# Tuning a minibinder against a PepSY domain protein

The target is a PepSY domain-containing protein from Alphaproteobacteria: MLVIALGLATLGSSIAWSEDSDQAALIKALDGAKLTLWQGIAQVAKGTEVPIEAKYEMVRGKLMLSIYTSAKGFDTAAEDNSFNEYIGDVTTATWTPKKEVFADLKHIARSAQYHALLSMTKVRIPTIIQKASAQGTVLAVREKIRGGRPVFEVMVVQDNAIRPTFYDLATGEPTAG

The starting design is a 76-residue minibinder: DEDDGDDDDDEEAVREILPLMRQFFTAVEENEDNGDDDTARRVVEAYIEFHRGLRKHPTPKIYQKVYKKFFTFFDE

Structure prediction before any mutation:
């Protein structure tokens, strides 16, 4: 970003490449993924457990698949529920994620944010992933408030670049962006 | 062609849930701006109250009414 000094930008500046190389590394690493986001969700979100976020990420040079859940879903009182992360190397023959139950305020607040947004709609993350997969490899899905409106934010690889796409939370339809 | 008559219970539910939803959005915005433990705590507290309100009135009709009012609030 700060290297974008257009007009006066030096042609030899490589600062912008570190951010582009991080994206390029992630995109290239996806060739080794043994599961899609929705397949990872299907492995961990059983019974009452509801997915609230899913993504691939690079952790210490390894391609990890991370699935975030509400342990008991929407029908259980908040004080009787918990938020989980399942994370594991997705390039191995068997994906064996480590589970963490969040105990710190910042992770709980972020998880509660996603969970609360999802509780207001019948639209589910696998449906959004399926819609988005028509555009390219789905890297990540989460819920957010964008310009005062609740949306699904889905990161998709298209034309060797990571692109954000948005779907209205209430309807699951693409939204202008 | 929808049920155009408001049930008194439905209107009471919407009146209860909508302020909780607004408080939740306010807490989320403050947490995104500041990101400290106090703002995170307010998000969790607002989430608990909002979620509790939704669970008291778990009908699709009430969710749709709350969503409608929420959406109109941001469509100024």
């Amino acid at each position: 970003m700060l290297v974008i000094a257009l007009g006066l930008a030096t042609l030899g500046s490589s600062i912008a490449w570190s951010e582009d190389s991080d994206q390029a590394a992630l995109i290239k690493a996806l060739d080794g993924a043994k599961l899609t986001l929705w397949q990872g969700i299907a492995q961990v979100a059983k019974g009452t457990e509801v997915p609230i976020e899913a993504k691939y990420e690079m952790v210490r040079g390894k391609l990890m698949l991370s699935i975030y859940t509400s342990a008991k879903g929407f029908d259980t009182a908040a004080e009787d529920n918990s938020f989980n992360e399942y994370i594991g190397d997705v390039t191995t023959a068997t994906w064996t994620p480590k589970k963490e139950v969040f105990a710190d305020l910042k992770h709980i607040a972020r998880s509660a944010q996603y969970h609360a947004l999802l509780s207001m709609t019948k639209v589910r993350i696998p449906t959004i992933i399926q819609k988005a997969s028509a555009q390219g490899t789905v890297l990540a899905v989460r819920e957010k408030i964008r310009g005062g409106r609740p949306v699904f934010e889905v990161m998709v690889v298209q034309d060797n670049a990571i692109r954000p796409t948005f779907y209205d939370l209430a309807t699951g339809e693409p939204t202008a962006g | 062609d929808e049920d155009d008559g408001d049930d008194d219970d439905d209107e009471e539910a919407v009146r209860e849930i909508l302020p909780l939803m607004r408080q939740f959005f306010t807490a989320v915005e403050e947490n995104e701006d500041n990101g400290d433990d106090d703002t995170a705590r307010r998000v969790v507290e607002a989430y608990i109250e909002f979620h509790r309100g939704l669970r008291k009135h778990p009908t699709p009709k009430i969710y749709q009414k709350v969503y409608k009012k929420f959406f109109t609030f941001f469509d100024e």

The site centers on a helical stretch of the target, from Leu105 to Met120. Beside it lie a loop running from Phe74 to Asn81 and a patch that includes Ile145 and Pro150. The binder meets this surface with three helices. All structures and effects on binding described here come from computation, and none has been measured.

## Candidate 1

What happens when binder Asp37, in helix 2, is mutated to Glu?

Computed binding goes down. Both side chains are acidic, and both only graze the target's Leu105 and Lys106, so the contacts do not explain the drop.

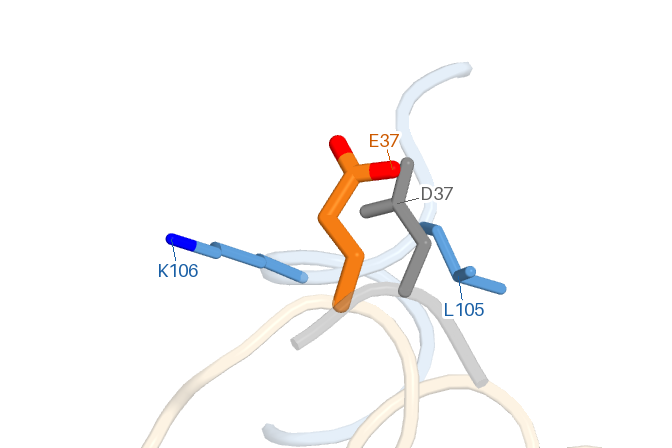
Asp37 to Glu near Leu105 and Lys106, with the old side chain in gray, the new one in orange and target residues in blue. Throughout, dashed lines are the polar contacts of just the one model drawn; a bond that most other predictions lack is treated as absent in the text.

## Candidate 2

How does the binder fare with Thr39 to Ser, Leu54 to Ile and Tyr63 to His together?

Computed binding goes up, and all three mutations are kept. Position 39 has no stable target contact either way, while positions 54 and 63 give up a faint touch on target Ser119. Binder Glu32 also loses its hydrogen bond to target Gln113. Nothing here accounts for the gain, and no single mutation can be credited.

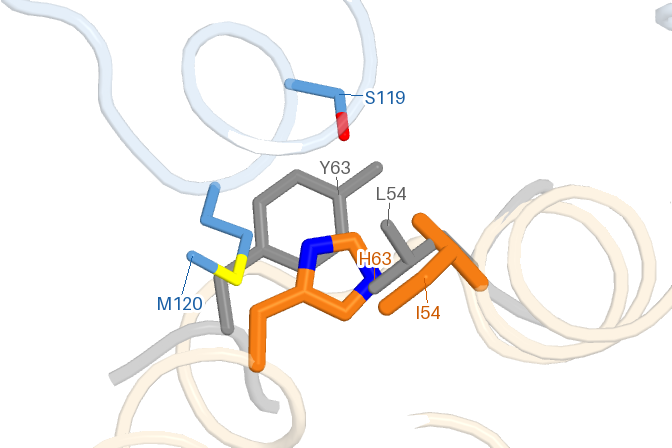
Leu54 to Ile and Tyr63 to His, with target Ser119 and Met120.

## Candidate 3

What comes of combining Asp36 to Glu, Asp37 to Val and Phe71 to Tyr?

The combination sends computed binding down. Loop position 36 and its neighbor 37 stay at the fringe of the interface. In helix 3, Phe71 lay against the target's Gly148, Arg149 and Pro150, whereas Tyr keeps only Pro150. That loss may contribute, but the three effects cannot be separated.

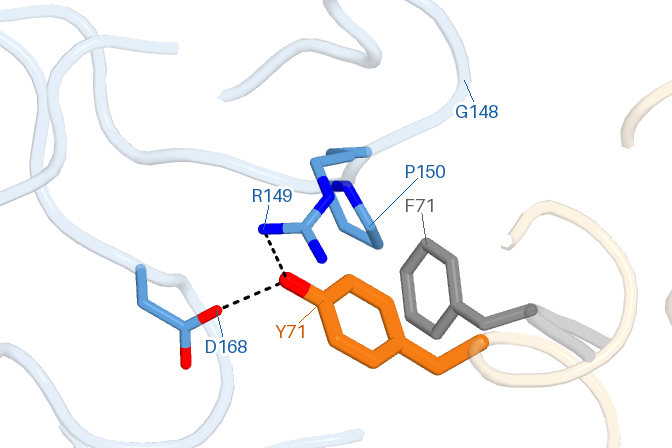
Phe71 to Tyr, with target Gly148, Arg149 and Pro150.

## Candidate 4

What does His51 to Lys do in helix 2?

With Lys, computed binding goes up, making this the best design so far. His51 hydrogen-bonded to the backbone of target Phe74 and Thr76 and rested against Phe74, Ala77 and Ala78. Lys keeps just the Phe74 bond and the Ala78 contact. A flexible, positive side chain may suit this loop, which carries the acidic Asp75 and Glu79. Elsewhere, binder Glu32 regains its bond to target Gln113.

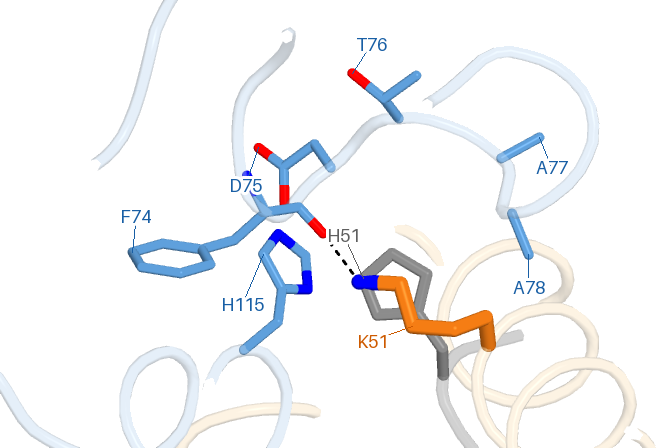
His51 to Lys beside the target loop from Phe74 to Ala78.

## Candidate 5

How does Phe71 to Tyr perform by itself?

Computed binding holds steady, so Phe stays. In the best design so far, this ring sits against the target's Met120, Pro150, Leu169 and Ala170. Tyr trades the Met120 packing for a hydrogen bond to that residue's backbone, apparently an even exchange.

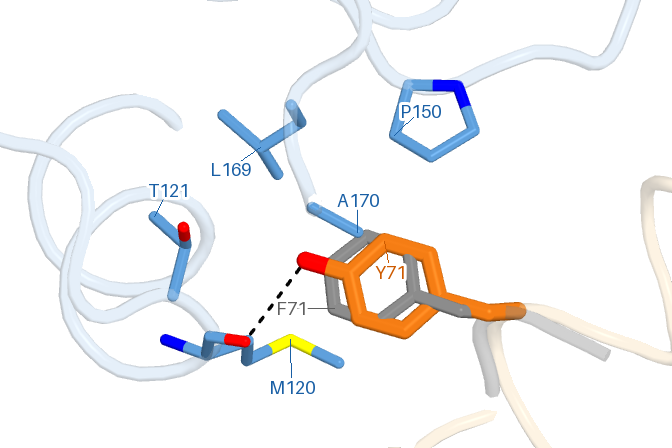
Phe71 to Tyr among target Met120, Pro150, Leu169 and Ala170.

## Candidate 6

What follows from mutating the binder's own Phe74, in helix 3, to Met?

There is little change in computed binding, and Met is not adopted. The ring covered target Gly148, Arg149 and Pro150, while Met reaches only Gly148. Another hydrophobic side chain seems adequate here, even with less contact.

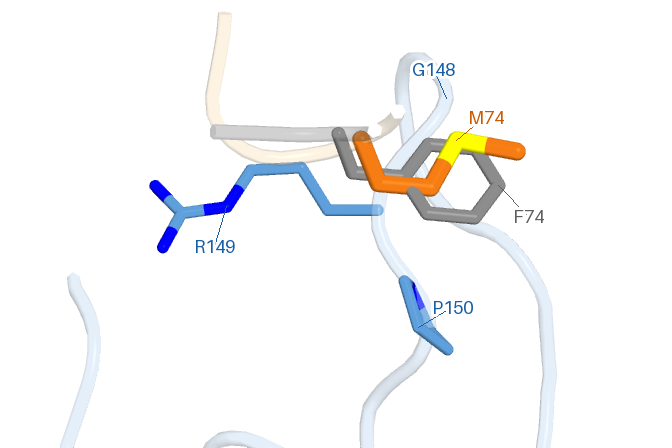
Binder Phe74 to Met, with target Gly148, Arg149 and Pro150.

## Candidate 7

What is the effect of Phe25 to Pro in helix 1?

Computed binding goes down sharply. Phe25 nestled against target Leu117, Met120 and Ile145, and Pro retains only Ile145. The salt bridge from binder Arg52 to target Glu79 disappears too. Proline lacks the backbone NH that a helix uses for hydrogen bonding, so it may disturb the binder's shape.

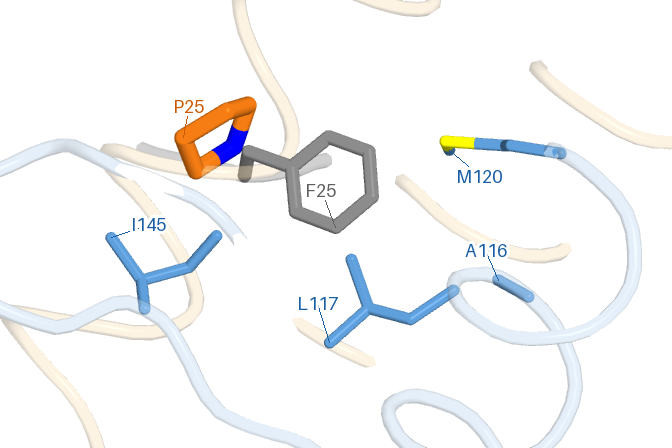
Phe25 to Pro, with target Leu117, Met120 and Ile145.

## Candidate 8

And what about Phe25 to Ile?

This leaves computed binding about level, and Phe remains. Like Pro, Ile touches only target Ile145. Since the same direct contacts vanish at no apparent cost, proline's penalty probably comes from its effect on the helix.

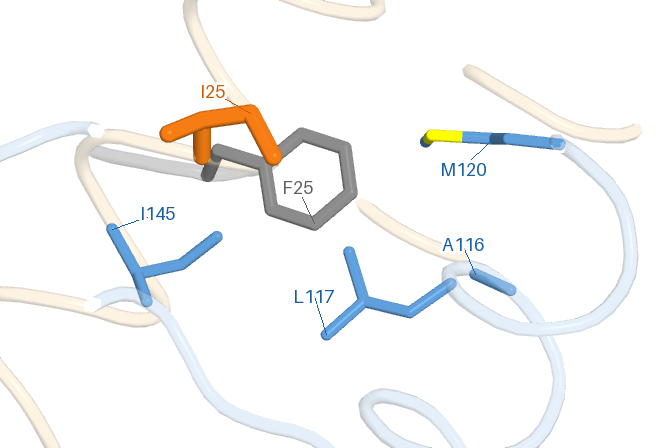
Phe25 to Ile, with target Leu117, Met120 and Ile145.

## Candidate 9

How does helix 1 respond to Val28 to Asn?

Computed binding hardly moves, so Val is retained. Either residue leans on target Gln113, a polar partner that plausibly accepts a small amide as readily as a hydrocarbon.

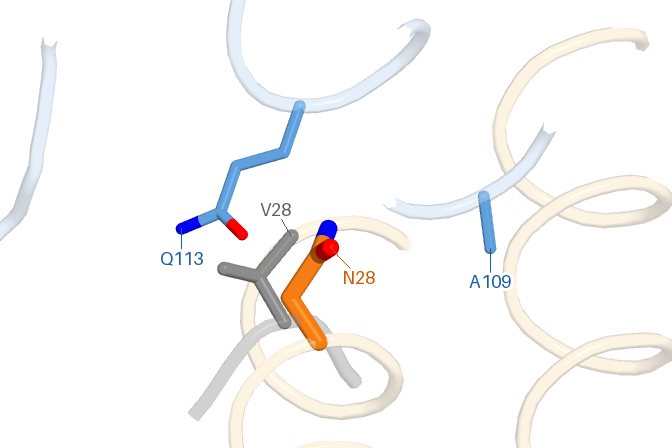
Val28 to Asn, with target Ala109 and Gln113.

## Candidate 10

What does Arg52 to Tyr bring to helix 2?

Down goes computed binding, by a wide margin. Arg52 formed a salt bridge with target Glu79, but uncharged Tyr finds no lasting partner. The binder shifts on the target, and its Val44 and Tyr47 lose contact with target Ile108 and Phe83, respectively. The charge pair likely helps hold helix 2 in place.

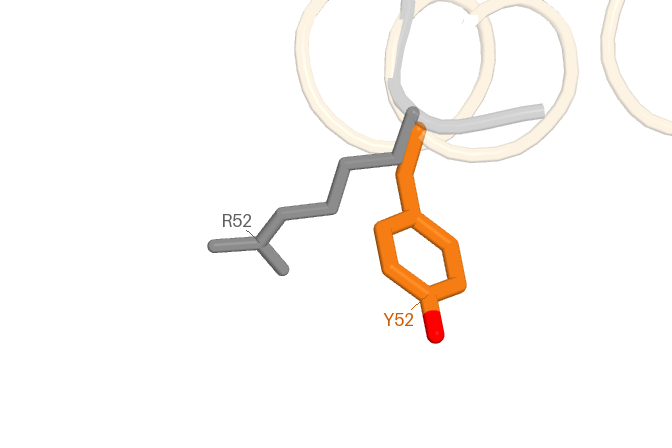
Arg52 to Tyr, with the old binder laid onto the new pose and no target residue near enough to draw.

## Candidate 11

Does Val43 to Leu, also in helix 2, make a difference?

Computed binding is essentially unchanged, and Val stays. Both side chains rest on target Ala109, so there appears to be room for the larger one but no reward.

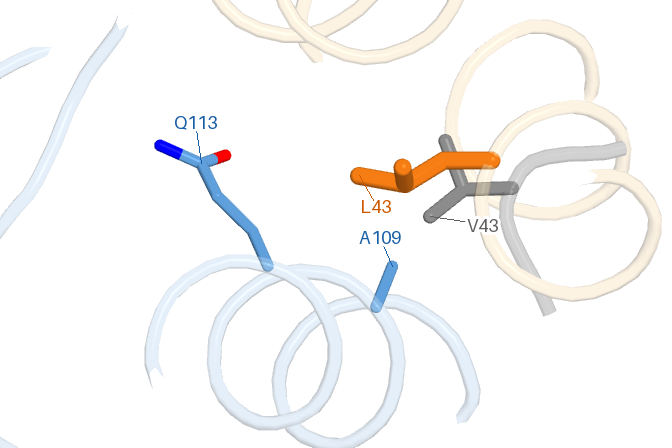
Val43 to Leu, with target Ala109 and Gln113.

## Candidate 12

What results from Asp37 to Glu, Tyr47 to Asn and Phe71 to Trp together?

Computed binding goes down steeply. Glu37 settles against target Leu105, and Trp71 keeps the partners Phe had. The largest change is in helix 2, where Tyr47 contacted the target's Ala78, Phe83, Ala112 and Ala116 and hydrogen-bonded to His115. The shorter Asn reaches only Ala112. Emptying this pocket is the likeliest cause, though that mutation is not tested alone.

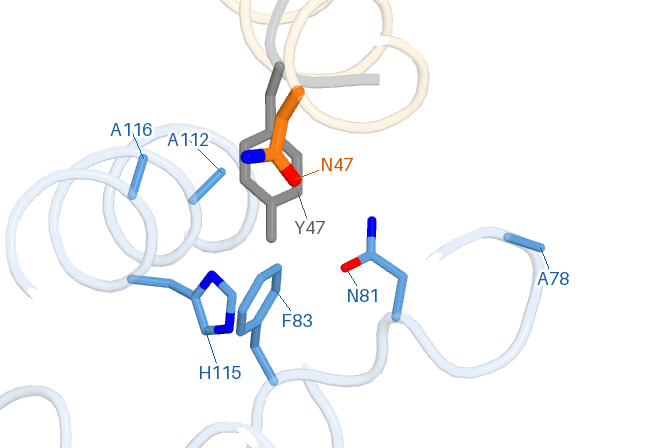
Tyr47 to Asn, with target Ala78, Phe83, Ala112, His115 and Ala116.

## Candidate 13

What does Asp37 to Glu do alone in the best design so far?

Computed binding stays about the same, and Asp is kept. Glu firms up the contact with target Leu105 without benefit. This points to the other mutations as the source of candidate 12's drop.

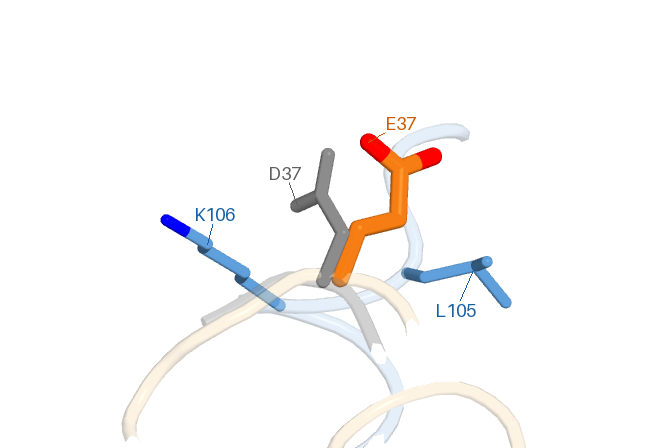
Asp37 to Glu, with target Leu105 and Lys106.

## Candidate 14

How does Ile48 to Lys fare in helix 2?

The mutation makes little difference to computed binding and is set aside. Ile only brushes target Ala78 and Glu79 here. The longer Lys lies against both, but forms no salt bridge with the acid.

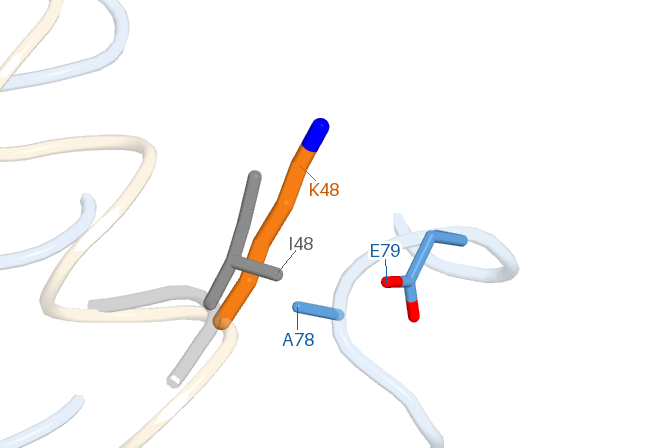
Ile48 to Lys, with target Ala78 and Glu79.

## Candidate 15

What happens with Tyr67 to Arg in helix 3?

Computed binding goes up, and Arg67 joins the best design so far. Tyr contacted target Ser119 and Met120, while Arg keeps Met120, which its hydrocarbon stem can suit. Binder Phe25 gains contact with target Ala116, and binder Phe74 with target Ile145. With no new salt bridge, the gain may reflect this repacking.

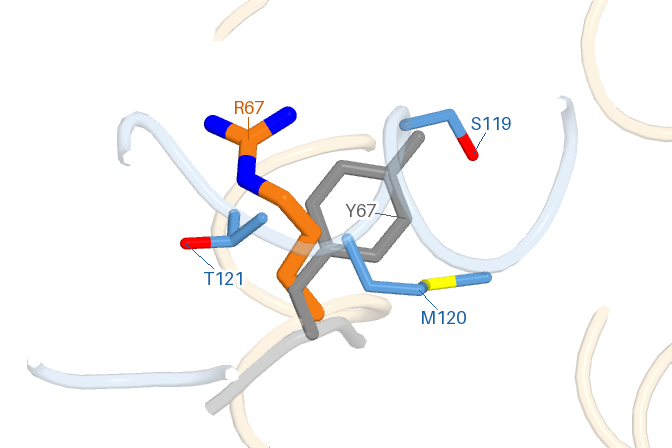
Tyr67 to Arg, with target Ser119, Met120 and Thr121.

## Candidate 16

What does Ile48 to Lys do with Arg67 in place?

This time computed binding goes down heavily. Ile48 now sits against target Ala78, and Lys abandons it for Glu79. The pose moves, pulling binder Met21 off target Met120 and binder Phe25 off target Ala116 and Leu117. Ile may matter more in this arrangement, a reminder that tolerance can depend on the surrounding sequence.

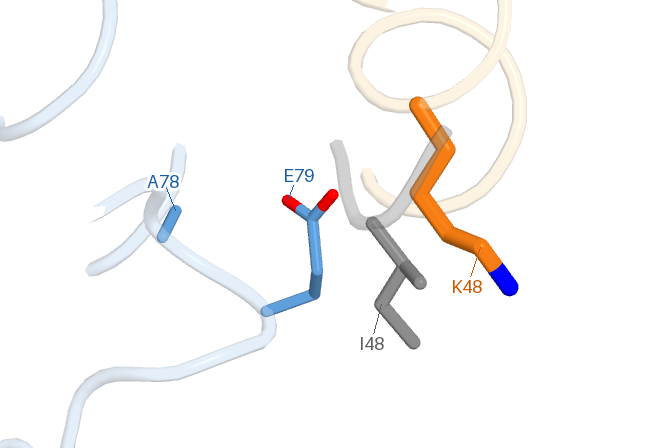
Ile48 to Lys in the Arg67 design, with target Ala78 and Glu79.

## Candidate 17

What if helix 3 takes Arg67 to Asp, Phe70 to Leu and Phe74 to Asp?

The set drives computed binding far down. Asp67 scarcely reaches target Met120. Leu70 loses the hold Phe had on target Met120 and Pro150, and Asp74 loses target Ile145, Gly148 and Pro150. Short acids and a smaller hydrophobe probably cover this nonpolar surface poorly, though their separate costs are unknown.

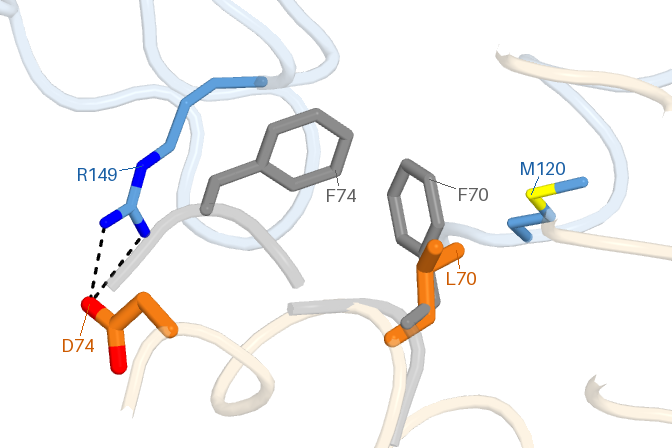
Binder Phe74 to Asp and Phe70 to Leu, with target Met120 and Arg149 and the old binder laid onto the new pose.

## Candidate 18

How does Asp37 to Glu behave alongside Arg67?

Computed binding shows no real shift, so Asp remains. Glu again rests against target Leu105, a peripheral contact that seems to add little.

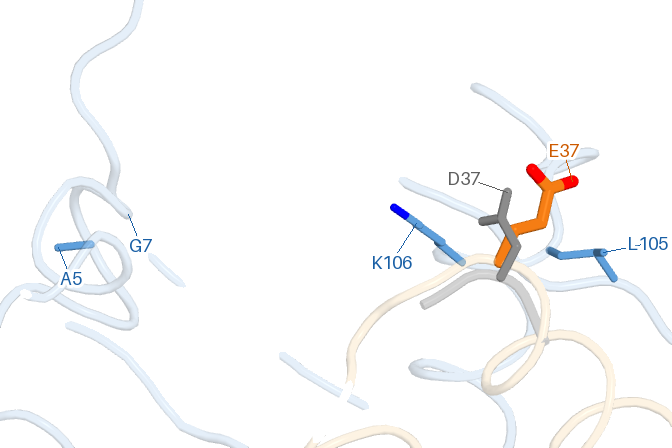
Asp37 to Glu in the Arg67 design, with target Leu105 and Lys106.

## The resulting design

The best design overall is candidate 15: DEDDGDDDDDEEAVREILPLMRQFFTAVEENEDNGDDDSARRVVEAYIEFKRGIRKHPTPKIHQKVRKKFFTFFDE

It carries Thr39 to Ser, His51 to Lys, Leu54 to Ile, Tyr63 to His and Tyr67 to Arg. Its computed binding is far above that of the start, and its interface is predicted with confidence.

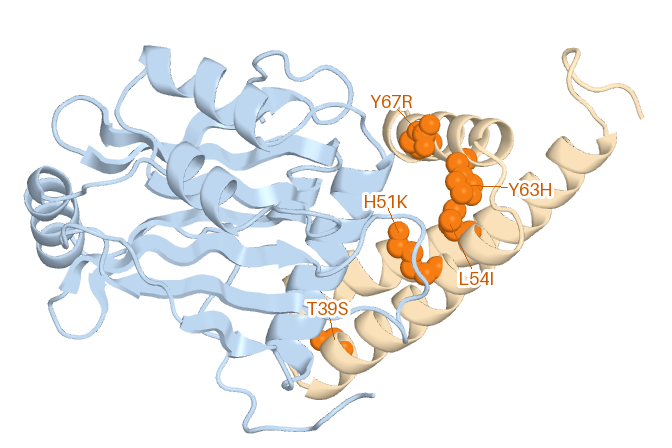
The final complex, with the target in pale blue, the binder in pale orange and side chains that differ from the start as orange spheres.

## What this target wants

Along binder helix 2, the predictions favor Arg52 paired with target Glu79, Lys51 bonded to the target loop's backbone, and hydrophobic Ile48 against target Ala78. They also appear to favor a large aromatic at position 47, where Tyr reaches target Phe83 and His115.

Around target Met120, Ile145 and Pro150, the modelled interface relies on hydrophobic side chains at binder positions 25, 70, 71 and 74, with Arg preferred over Tyr at 67. Some latitude exists: Ile25, Tyr71 and Met74 are each tolerated singly, as are Asn28 and Leu43 elsewhere.

The predictions argue against proline at 25, losing the charge at 52, Lys48 alongside Arg67 and, less certainly, a small polar residue at 47 or acids on the contact face of helix 3. Lengthening Asp37 to Glu never improves computed binding, and extra contacts alone are no guarantee of a gain.